# Mutations in a minibinder against a poppy glutathione transferase

The target is a glutathione transferase from Papaver somniferum.

Target sequence: MAPLKLHGVPFSTCTARVRACLEEKNVEYEICPVDHGTGAHKRPDFISKNPFGQIPVLEDGDITLFESRAINNYIAHKYKDQGTDLLQHGNLDDFAKLLVGCEVESQQFNPTMGPIFFNIFIAPLRGWAPDQKTIDENVVKVGTVLDVYEKRLSSSKFIGT

Starting binder sequence: MKKFTKEQKKNIKKFKILMKLYLKFLYLQMVKNVKSEKERKRIEKRLDKIDKEYVKAIEEIIN

Modelled complex:
């Protein structure tokens, strides 16, 4: 049986989101790098997998999925009998807290990381000048989000220098 | 090959820290309520592996 194919950029947050899930489920997979800097994600062969031309894409035999959080839900269900329980269906309170955590990542954390990633990596690879103001502002926002969670995680406060 | 400026490399160092914290955040949302030393150590080992792979990938594009 062929391993799952994860198309993405190895250093991107959205690819990391799917990788973390696959690792916790002990699922074999192959990273298929997408040359985002040269526009590989906009070519017809990639568009046929995701019409929005965005990474990551998961191929599992005949099924092709996109949207990293949908991919993770699929993985959690397909591999429910191995690895860490990522569904929490046996306890409504745990399931509700899982849903809150997913929404916090999606609505509070991820929006601050995207502009930073774009300006640090994508803009220079395309020959564009990074927007330093956007980087600095979102680093501060990440620090605010992490302060809320550092009280639960024993991590030091992150503030850009 | 494309070069990153000294200022851009400073920002990349900040991003490596942010990415490591992001990975820790993801794991704690996914695995919920880490309560044992054994489980905490397992998560730390997994995070270290993924972090090292991300650092390597970043270094390849800036060098």
């Amino acid at each position: 049986m062929a391993p799952l194919k994860l198309h993405g950029v190895p250093f991107s947050t959205c690819t990391a989101r799917v990788r973390a899930c696959l690792e916790e489920k002990n699922v074999e997979y192959e990273i298929c790098p997408v040359d985002h800097g040269t526009g590989a994600h906009k070519r017809p062969d990639f568009i046929s997998k995701n019409p929005f031309g965005q990474i990551p894409v998961l191929e599992d035999g005949d099924i092709t999925l996109f949207e990293s959080r949908a991919i993770n839900n699929y993985i959690a269900h397909k591999y429910k009998d191995q690895g860490t329980d990522l569904l929490q269906h046996g306890n409504l309170d745990d399931f509700a807290k899982l849903l809150v955590g997913c929404e916090v990542e999606s609505q509070q954390f991820n929006p601050t990381m995207g502009p930073i990633f774009f300006n640090i990596f994508i803009a220079p690879l395309r020959g564009w000048a990074p927007d330093q103001k956007t980087i600095d502002e979102n680093v501060v926002k990440v620090g605010t989000v992490l302060d809320v969670y550092e009280k639960r995680l024993s991590s030091s406060k992150f503030i850009g220098t | 090959m494309k070069k990153f400026t000294k200022e851009q490399k400073k920002n990349i160092k900040k991003f490596k820290i942010l990415m490591k914290l992001y990975l820790k955040f993801l794991y704690l949302q996914m695995v919920k309520n880490v309560k044992s030393e054994k489980e905490r150590k397992r998560i730390e080992k997994r995070l270290d592996k993924i972090d090292k792979e991300y650092v390597k990938a970043i270094e390849e594009i800036i060098n």

Every structure here, and every rise, fall or lack of change in binding, is computed rather than measured.

## Asn11Gln, Phe15Leu and Gln29Leu

Does combining Asn11Gln, Phe15Leu and Gln29Leu improve or worsen the starting design's binding?

It is predicted to improve it. All three lie in the binder's first helix. Gln11 keeps the hydrogen bond to target Gln132 but gives up packing against Ile120 and Ile135. The smaller Leu15 retains target Phe117 and Ile120 from the ring's broader hydrophobic patch, while Leu29 adds target Glu105 to its Gly101 contact. No single mutation can take the credit. This mutant becomes the reference, the design on which mutants are built and against which they are judged until a better one replaces it.

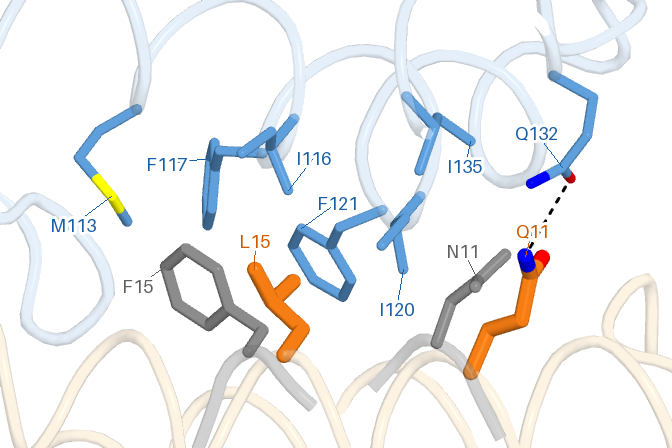
Phe15Leu and Asn11Gln, with old side chains gray, new ones orange and target residues, including Phe117, Ile120 and Gln132, blue. The close-ups each come from a single predicted structure, whose polar contacts are dashed; the text counts only contacts that most of the models share.

## Phe4His

Does Phe4His weaken binding?

Yes, predicted binding is far weaker. Phe4, in the binder's opening loop, rests against target Phe121, Pro124 and Leu125. With histidine, the binder cannot be placed reliably. A smaller, more polar ring probably suits this hydrophobic patch poorly, and Phe4 stays.

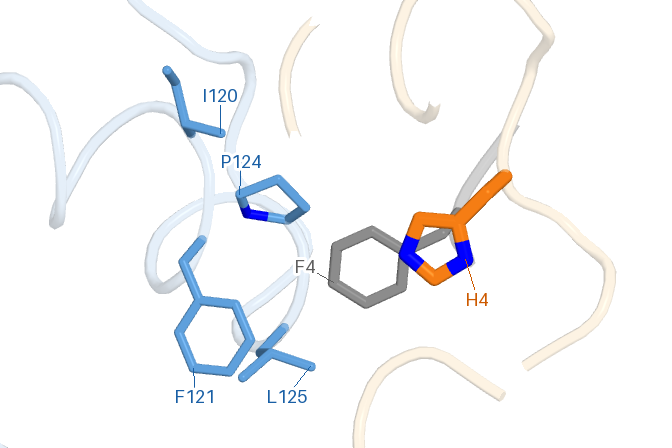
Phe4His beside target Phe121, Pro124 and Leu125.

## Arg46Lys

Suppose Arg46Lys is introduced. Does the design become a poorer binder?

No, it is predicted to be a better one. In the second helix, Lys46 preserves arginine's hydrogen bonds to target Asn26 and the Glu23 backbone, though the salt bridge to Glu24 goes. Binder Ile50 gains contact with target Arg19 and Glu23, and binder Leu21 with target Leu146. The slimmer cation may let the helices settle more closely. Lys46 joins the reference.

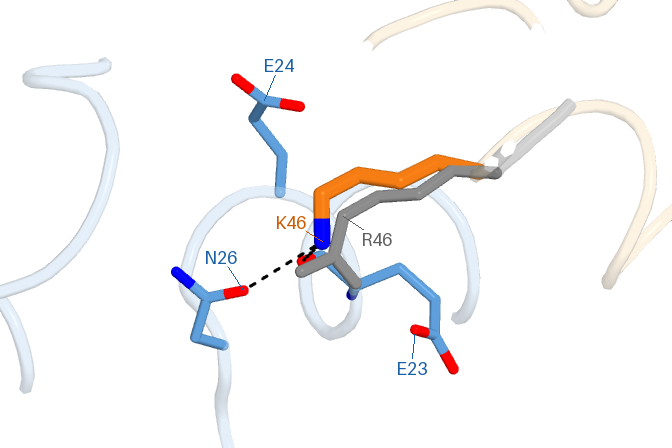
Arg46Lys with target Glu23, Glu24 and Asn26.

## Met19Tyr

How does Met19Tyr affect the thermodynamic favourability of binding?

Computed favourability goes down sharply. Met19, in the first helix, only grazes target Thr13, Ala16 and Met113, yet the mutant yields no dependable complex. Light contact need not mean spare room: a rigid ring may not fit where flexible methionine does.

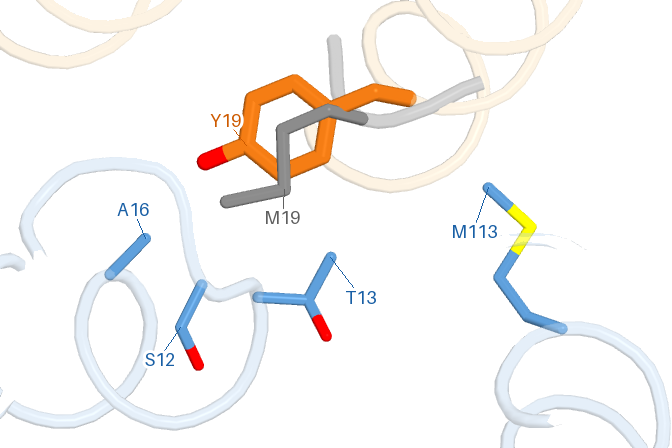
Met19Tyr near target Thr13, Ala16 and Met113.

## Tyr27Val, Arg40Lys and Ile50Leu

How should the mutant with Tyr27Val, Arg40Lys and Ile50Leu rank against the reference?

Far below it in predicted binding. In the reference, binder Tyr27 and Ile50 both meet target Ala20, with Ile50 also against Arg19 and Glu23, while binder Arg40 has no lasting contact. The mutant's placement is uncertain. Altered packing around target Ala20 is a plausible cause, but the mutations are not tested separately.

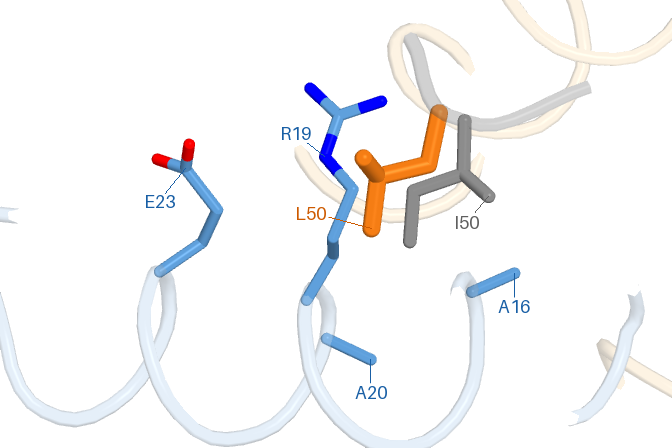
Ile50Leu among target Ala16, Arg19, Ala20 and Glu23.

## Asn33Gly

Does Asn33Gly leave affinity intact?

No, predicted affinity drops steeply. Asn33, in the loop between the binder's helices, has no steady partner in this reference, and Gly33 merely brushes target Gln88 and Asp94. Contacts elsewhere are both gained and lost, and do not explain so large a drop. Glycine may make the loop too flexible.

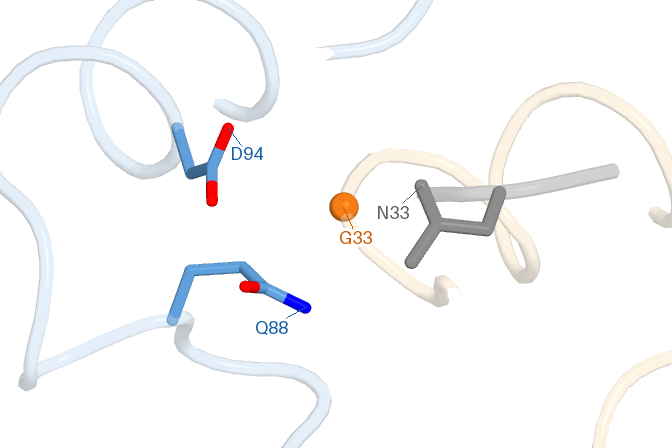
Asn33Gly near target Gln88 and Asp94, with the old binder laid onto the new pose.

## Leu15Glu, Tyr27Phe and Val34Ile

Can you tell whether Leu15Glu, Tyr27Phe and Val34Ile together improve or worsen binding?

They greatly worsen predicted binding, leaving no convincing bound arrangement. Beforehand, binder Leu15 lies against target Phe117 and Ile120, binder Tyr27 against target Ala20, and binder Val34 against target Phe158. Burying a charge at position 15 is the likeliest problem, although the two conservative mutations may contribute.

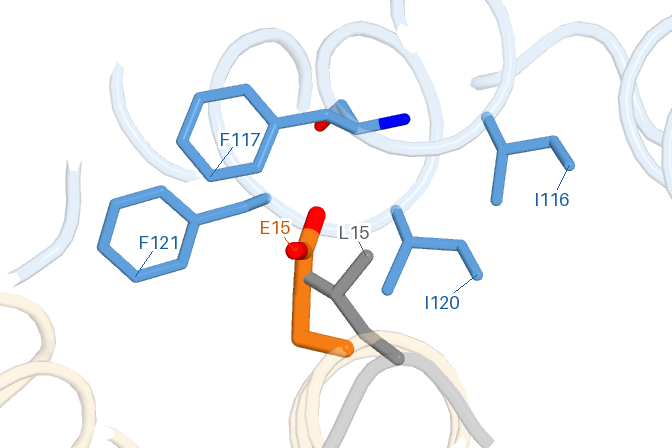
Leu15Glu by target Phe117 and Ile120, with the mutant laid onto the earlier design's pose.

## Leu29Ser, Ile58Met and Ile62Leu

Does the combination of Leu29Ser, Ile58Met and Ile62Leu weaken binding?

Yes, it is expected to. Binder Leu29 fits against target Gly101, Glu105 and Tyr149, whereas serine only skims that area. In the second helix, Met58 and Leu62 both keep target Phe121, but position 58 loses target Phe11. Thinner packing at either site could account for the decline.

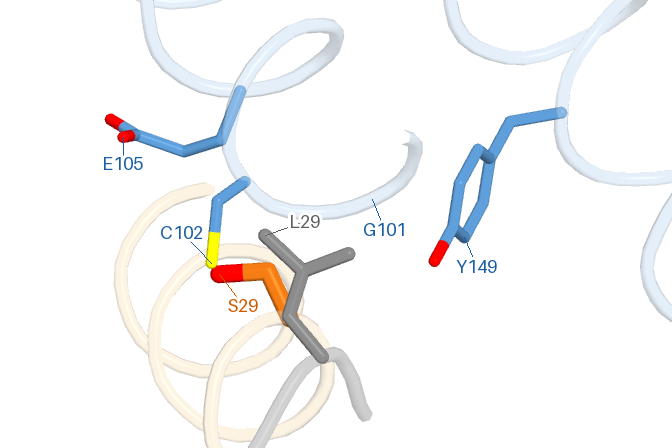
Leu29Ser with target Gly101, Cys102, Glu105 and Tyr149.

## Gln11Phe

Suppose Gln11Phe is present. Is the design a poorer binder?

Yes, a much poorer one by prediction. Binder Gln11 touches target Ile120 and hydrogen-bonds to Gln132. Phenylalanine's side chain cannot form that bond, and its bulk may also be awkward, but the modelled complex is too uncertain to show which matters.

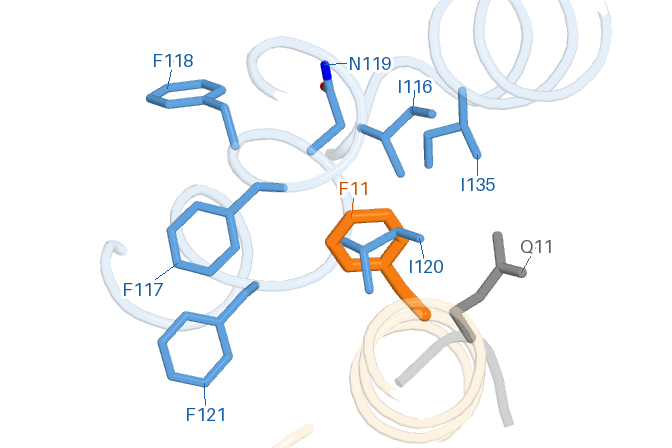
Gln11Phe near target Ile120 and Ile135, with the mutant laid onto the earlier design's pose.

## Phe4Trp

What does Phe4Trp do to the thermodynamic favourability of binding?

It is predicted to go up. Binder Trp4 covers the same target residues as phenylalanine, Phe121, Pro124 and Leu125. Nearby, binder Met1 gains target Pro124, while binder Lys2 and Gln8 lose contacts. Taken with the histidine result, this suggests that the patch rewards a broad, largely nonpolar ring. Trp4 is carried into the reference.

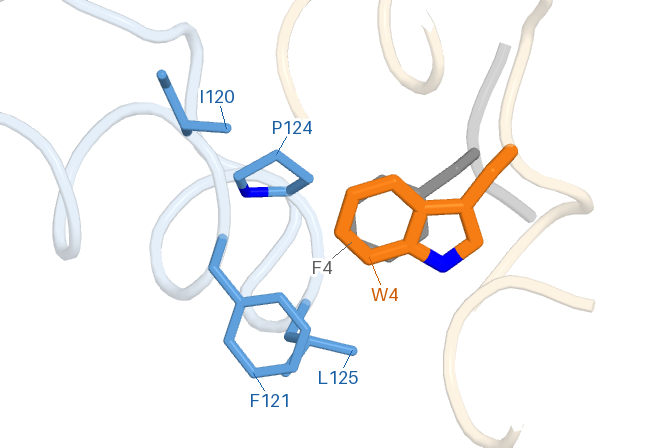
Phe4Trp beside target Phe121, Pro124 and Leu125.

## Lys46Leu

Where should Lys46Leu rank against the reference?

Far below it in computed binding. Binder Leu46 touches target Glu23 and Glu24 but cannot make lysine's hydrogen bonds to Asn26 and the Glu23 backbone. Arginine makes those bonds too, so this acidic spot appears to prefer a positively charged donor. Lys46 stays.

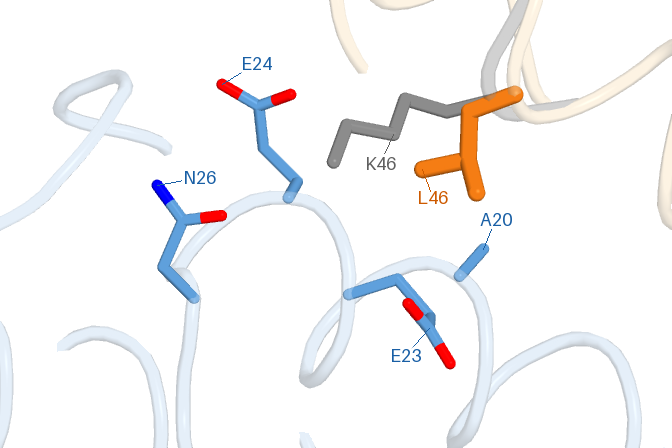
Lys46Leu with target Glu23, Glu24 and Asn26.

## Ile58Val

Is affinity left intact by Ile58Val?

Yes, predicted affinity is about the same. Binder Ile58 sits against target Phe11 and Phe121, which the shorter valine only just reaches. Binder Ile12 picks up target Phe121, perhaps compensating. With no clear gain, the reference keeps Ile58.

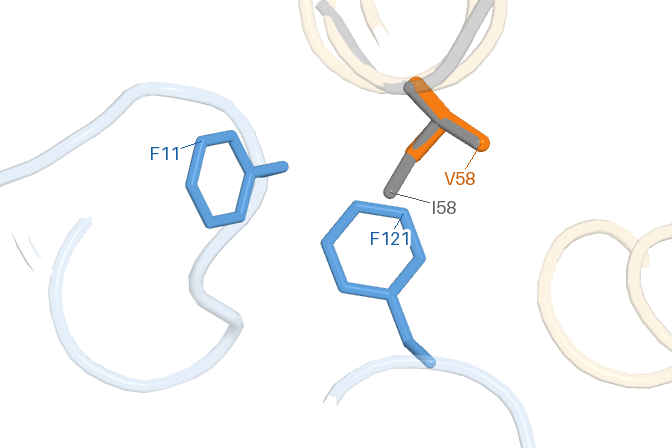
Ile58Val next to target Phe11 and Phe121.

## Lys14Glu, Leu21Ser and Tyr22His

Do Lys14Glu, Leu21Ser and Tyr22His together improve or worsen binding?

They are predicted to worsen it. Along the first helix, Glu14 loses lysine's salt bridge to target Asp136 and its contact with Ile120, and Ser21 scarcely reaches target Leu146, leucine's packing partner. Binder His22 keeps a hydrogen bond to target Glu105 but not to Arg17. Any of these losses could contribute.

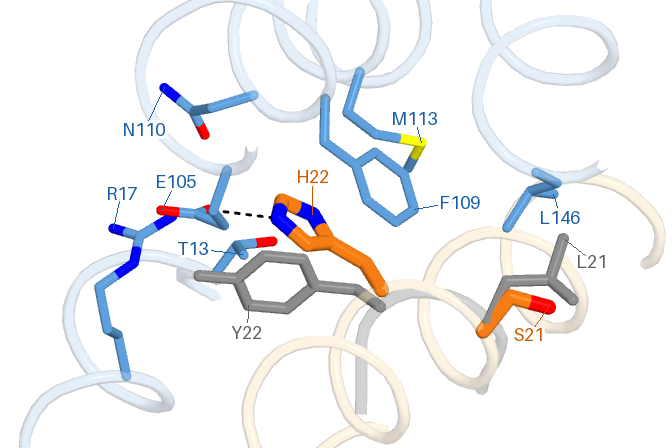
Tyr22His and Leu21Ser with target Arg17, Glu105, Phe109 and Leu146.

## Met1Leu, Gln11Tyr and Arg40Phe

Does combining Met1Leu, Gln11Tyr and Arg40Phe weaken binding?

Yes, modelled binding is much weaker. At the binder's tip, Leu1 loses methionine's hold on target Pro124 and Leu125. Binder Tyr11 keeps both the contact with target Ile120 and the hydrogen bond to Gln132, and position 40 still has no steady partner. These changes do not readily explain the size of the drop or single out a cause.

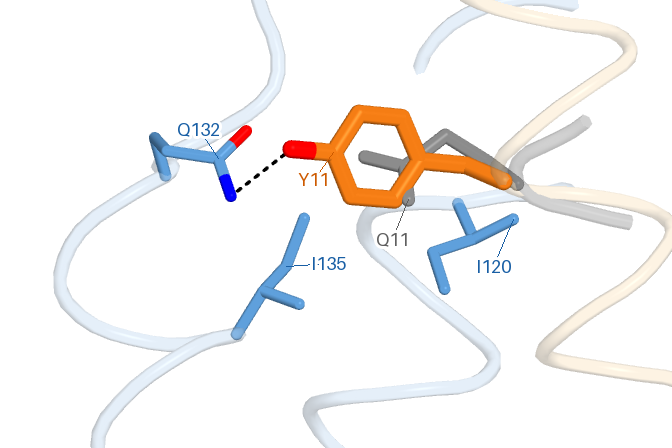
Gln11Tyr with target Ile120, Gln132 and Ile135.

## Tyr22His

Suppose Tyr22His is made alone. Does the design become a poorer binder?

Yes, it is predicted to. Binder Tyr22 hydrogen-bonds to target Arg17 and Glu105 while its ring lies against Phe109 and Met113. Histidine keeps the Glu105 bond and those hydrophobic neighbours, and adds target Thr13 and Asn110, but appears too short to reach Arg17. This mutation is thus costly even without those at positions 14 and 21.

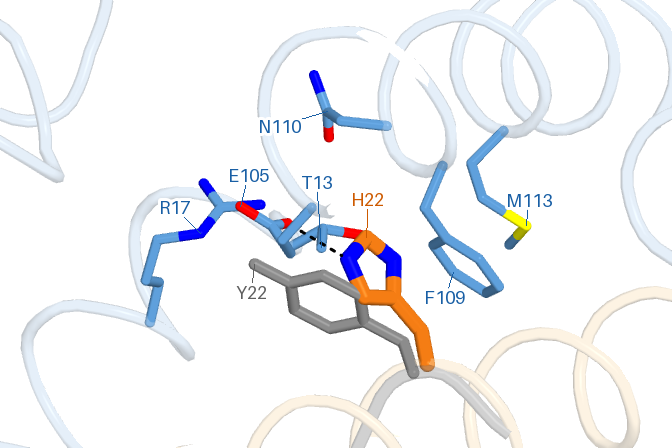
Tyr22His among target Arg17, Glu105, Phe109 and Met113.

## Tyr22Leu

How is the thermodynamic favourability of binding affected by Tyr22Leu?

It is computed to go down. Binder Leu22 nestles against target Thr13, Phe109 and Met113 but forms neither of tyrosine's hydrogen bonds. Both replacements lose the link to target Arg17, suggesting that packing cannot substitute for a hydroxyl that bridges Arg17 and Glu105. Tyr22 stays.

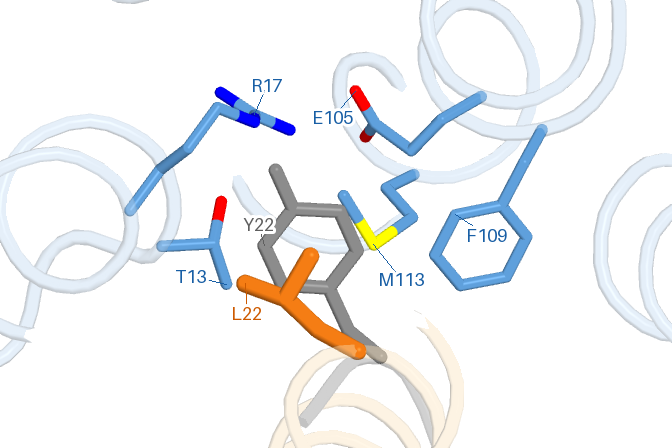
Tyr22Leu among target Thr13, Arg17, Glu105, Phe109 and Met113.

## The final design and what the target favours

The best design carries Phe4Trp, Asn11Gln, Phe15Leu, Gln29Leu and Arg46Lys. It is predicted to bind far better than the starting design, and its interface is modelled with confidence.

Final binder sequence: MKKWTKEQKKQIKKLKILMKLYLKFLYLLMVKNVKSEKERKRIEKKLDKIDKEYVKAIEEIIN

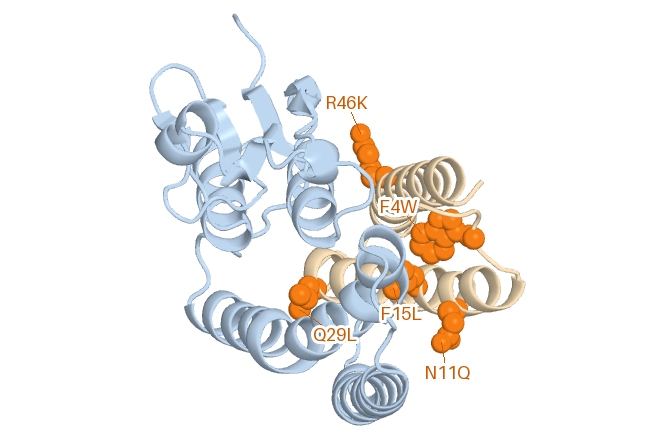
The whole final complex, with the target pale blue, the binder pale orange and side chains that differ from the start as orange spheres.

The predictions favour a binder that covers the target's hydrophobic stretch from Ile116 to Leu125, with a large aromatic at binder position 4 and a nonpolar residue such as leucine at 15. Leucine at 21 and 29 and isoleucine at 50 extend the packing to other parts of the site, although they, like Leu15, are tested only in combinations. Methionine is preferred to tyrosine at 19, while 58 accepts isoleucine or valine.

They also favour well-placed polar groups: tyrosine at 22 between target Arg17 and Glu105, lysine at 46 for target Asn26 and the Glu23 backbone, and glutamine at 11 for target Gln132. Salt bridges join binder Lys14, Arg42, Lys49 and Glu53 to target Asp136, Glu24, Glu23 and Arg19, respectively, though none is tested alone.

The changes to avoid, by these predictions, are histidine at 4, a shorter side chain at 22, glycine at 33 and a nonpolar residue at 46, and probably also an aromatic ring at 11 or a negative charge at 15.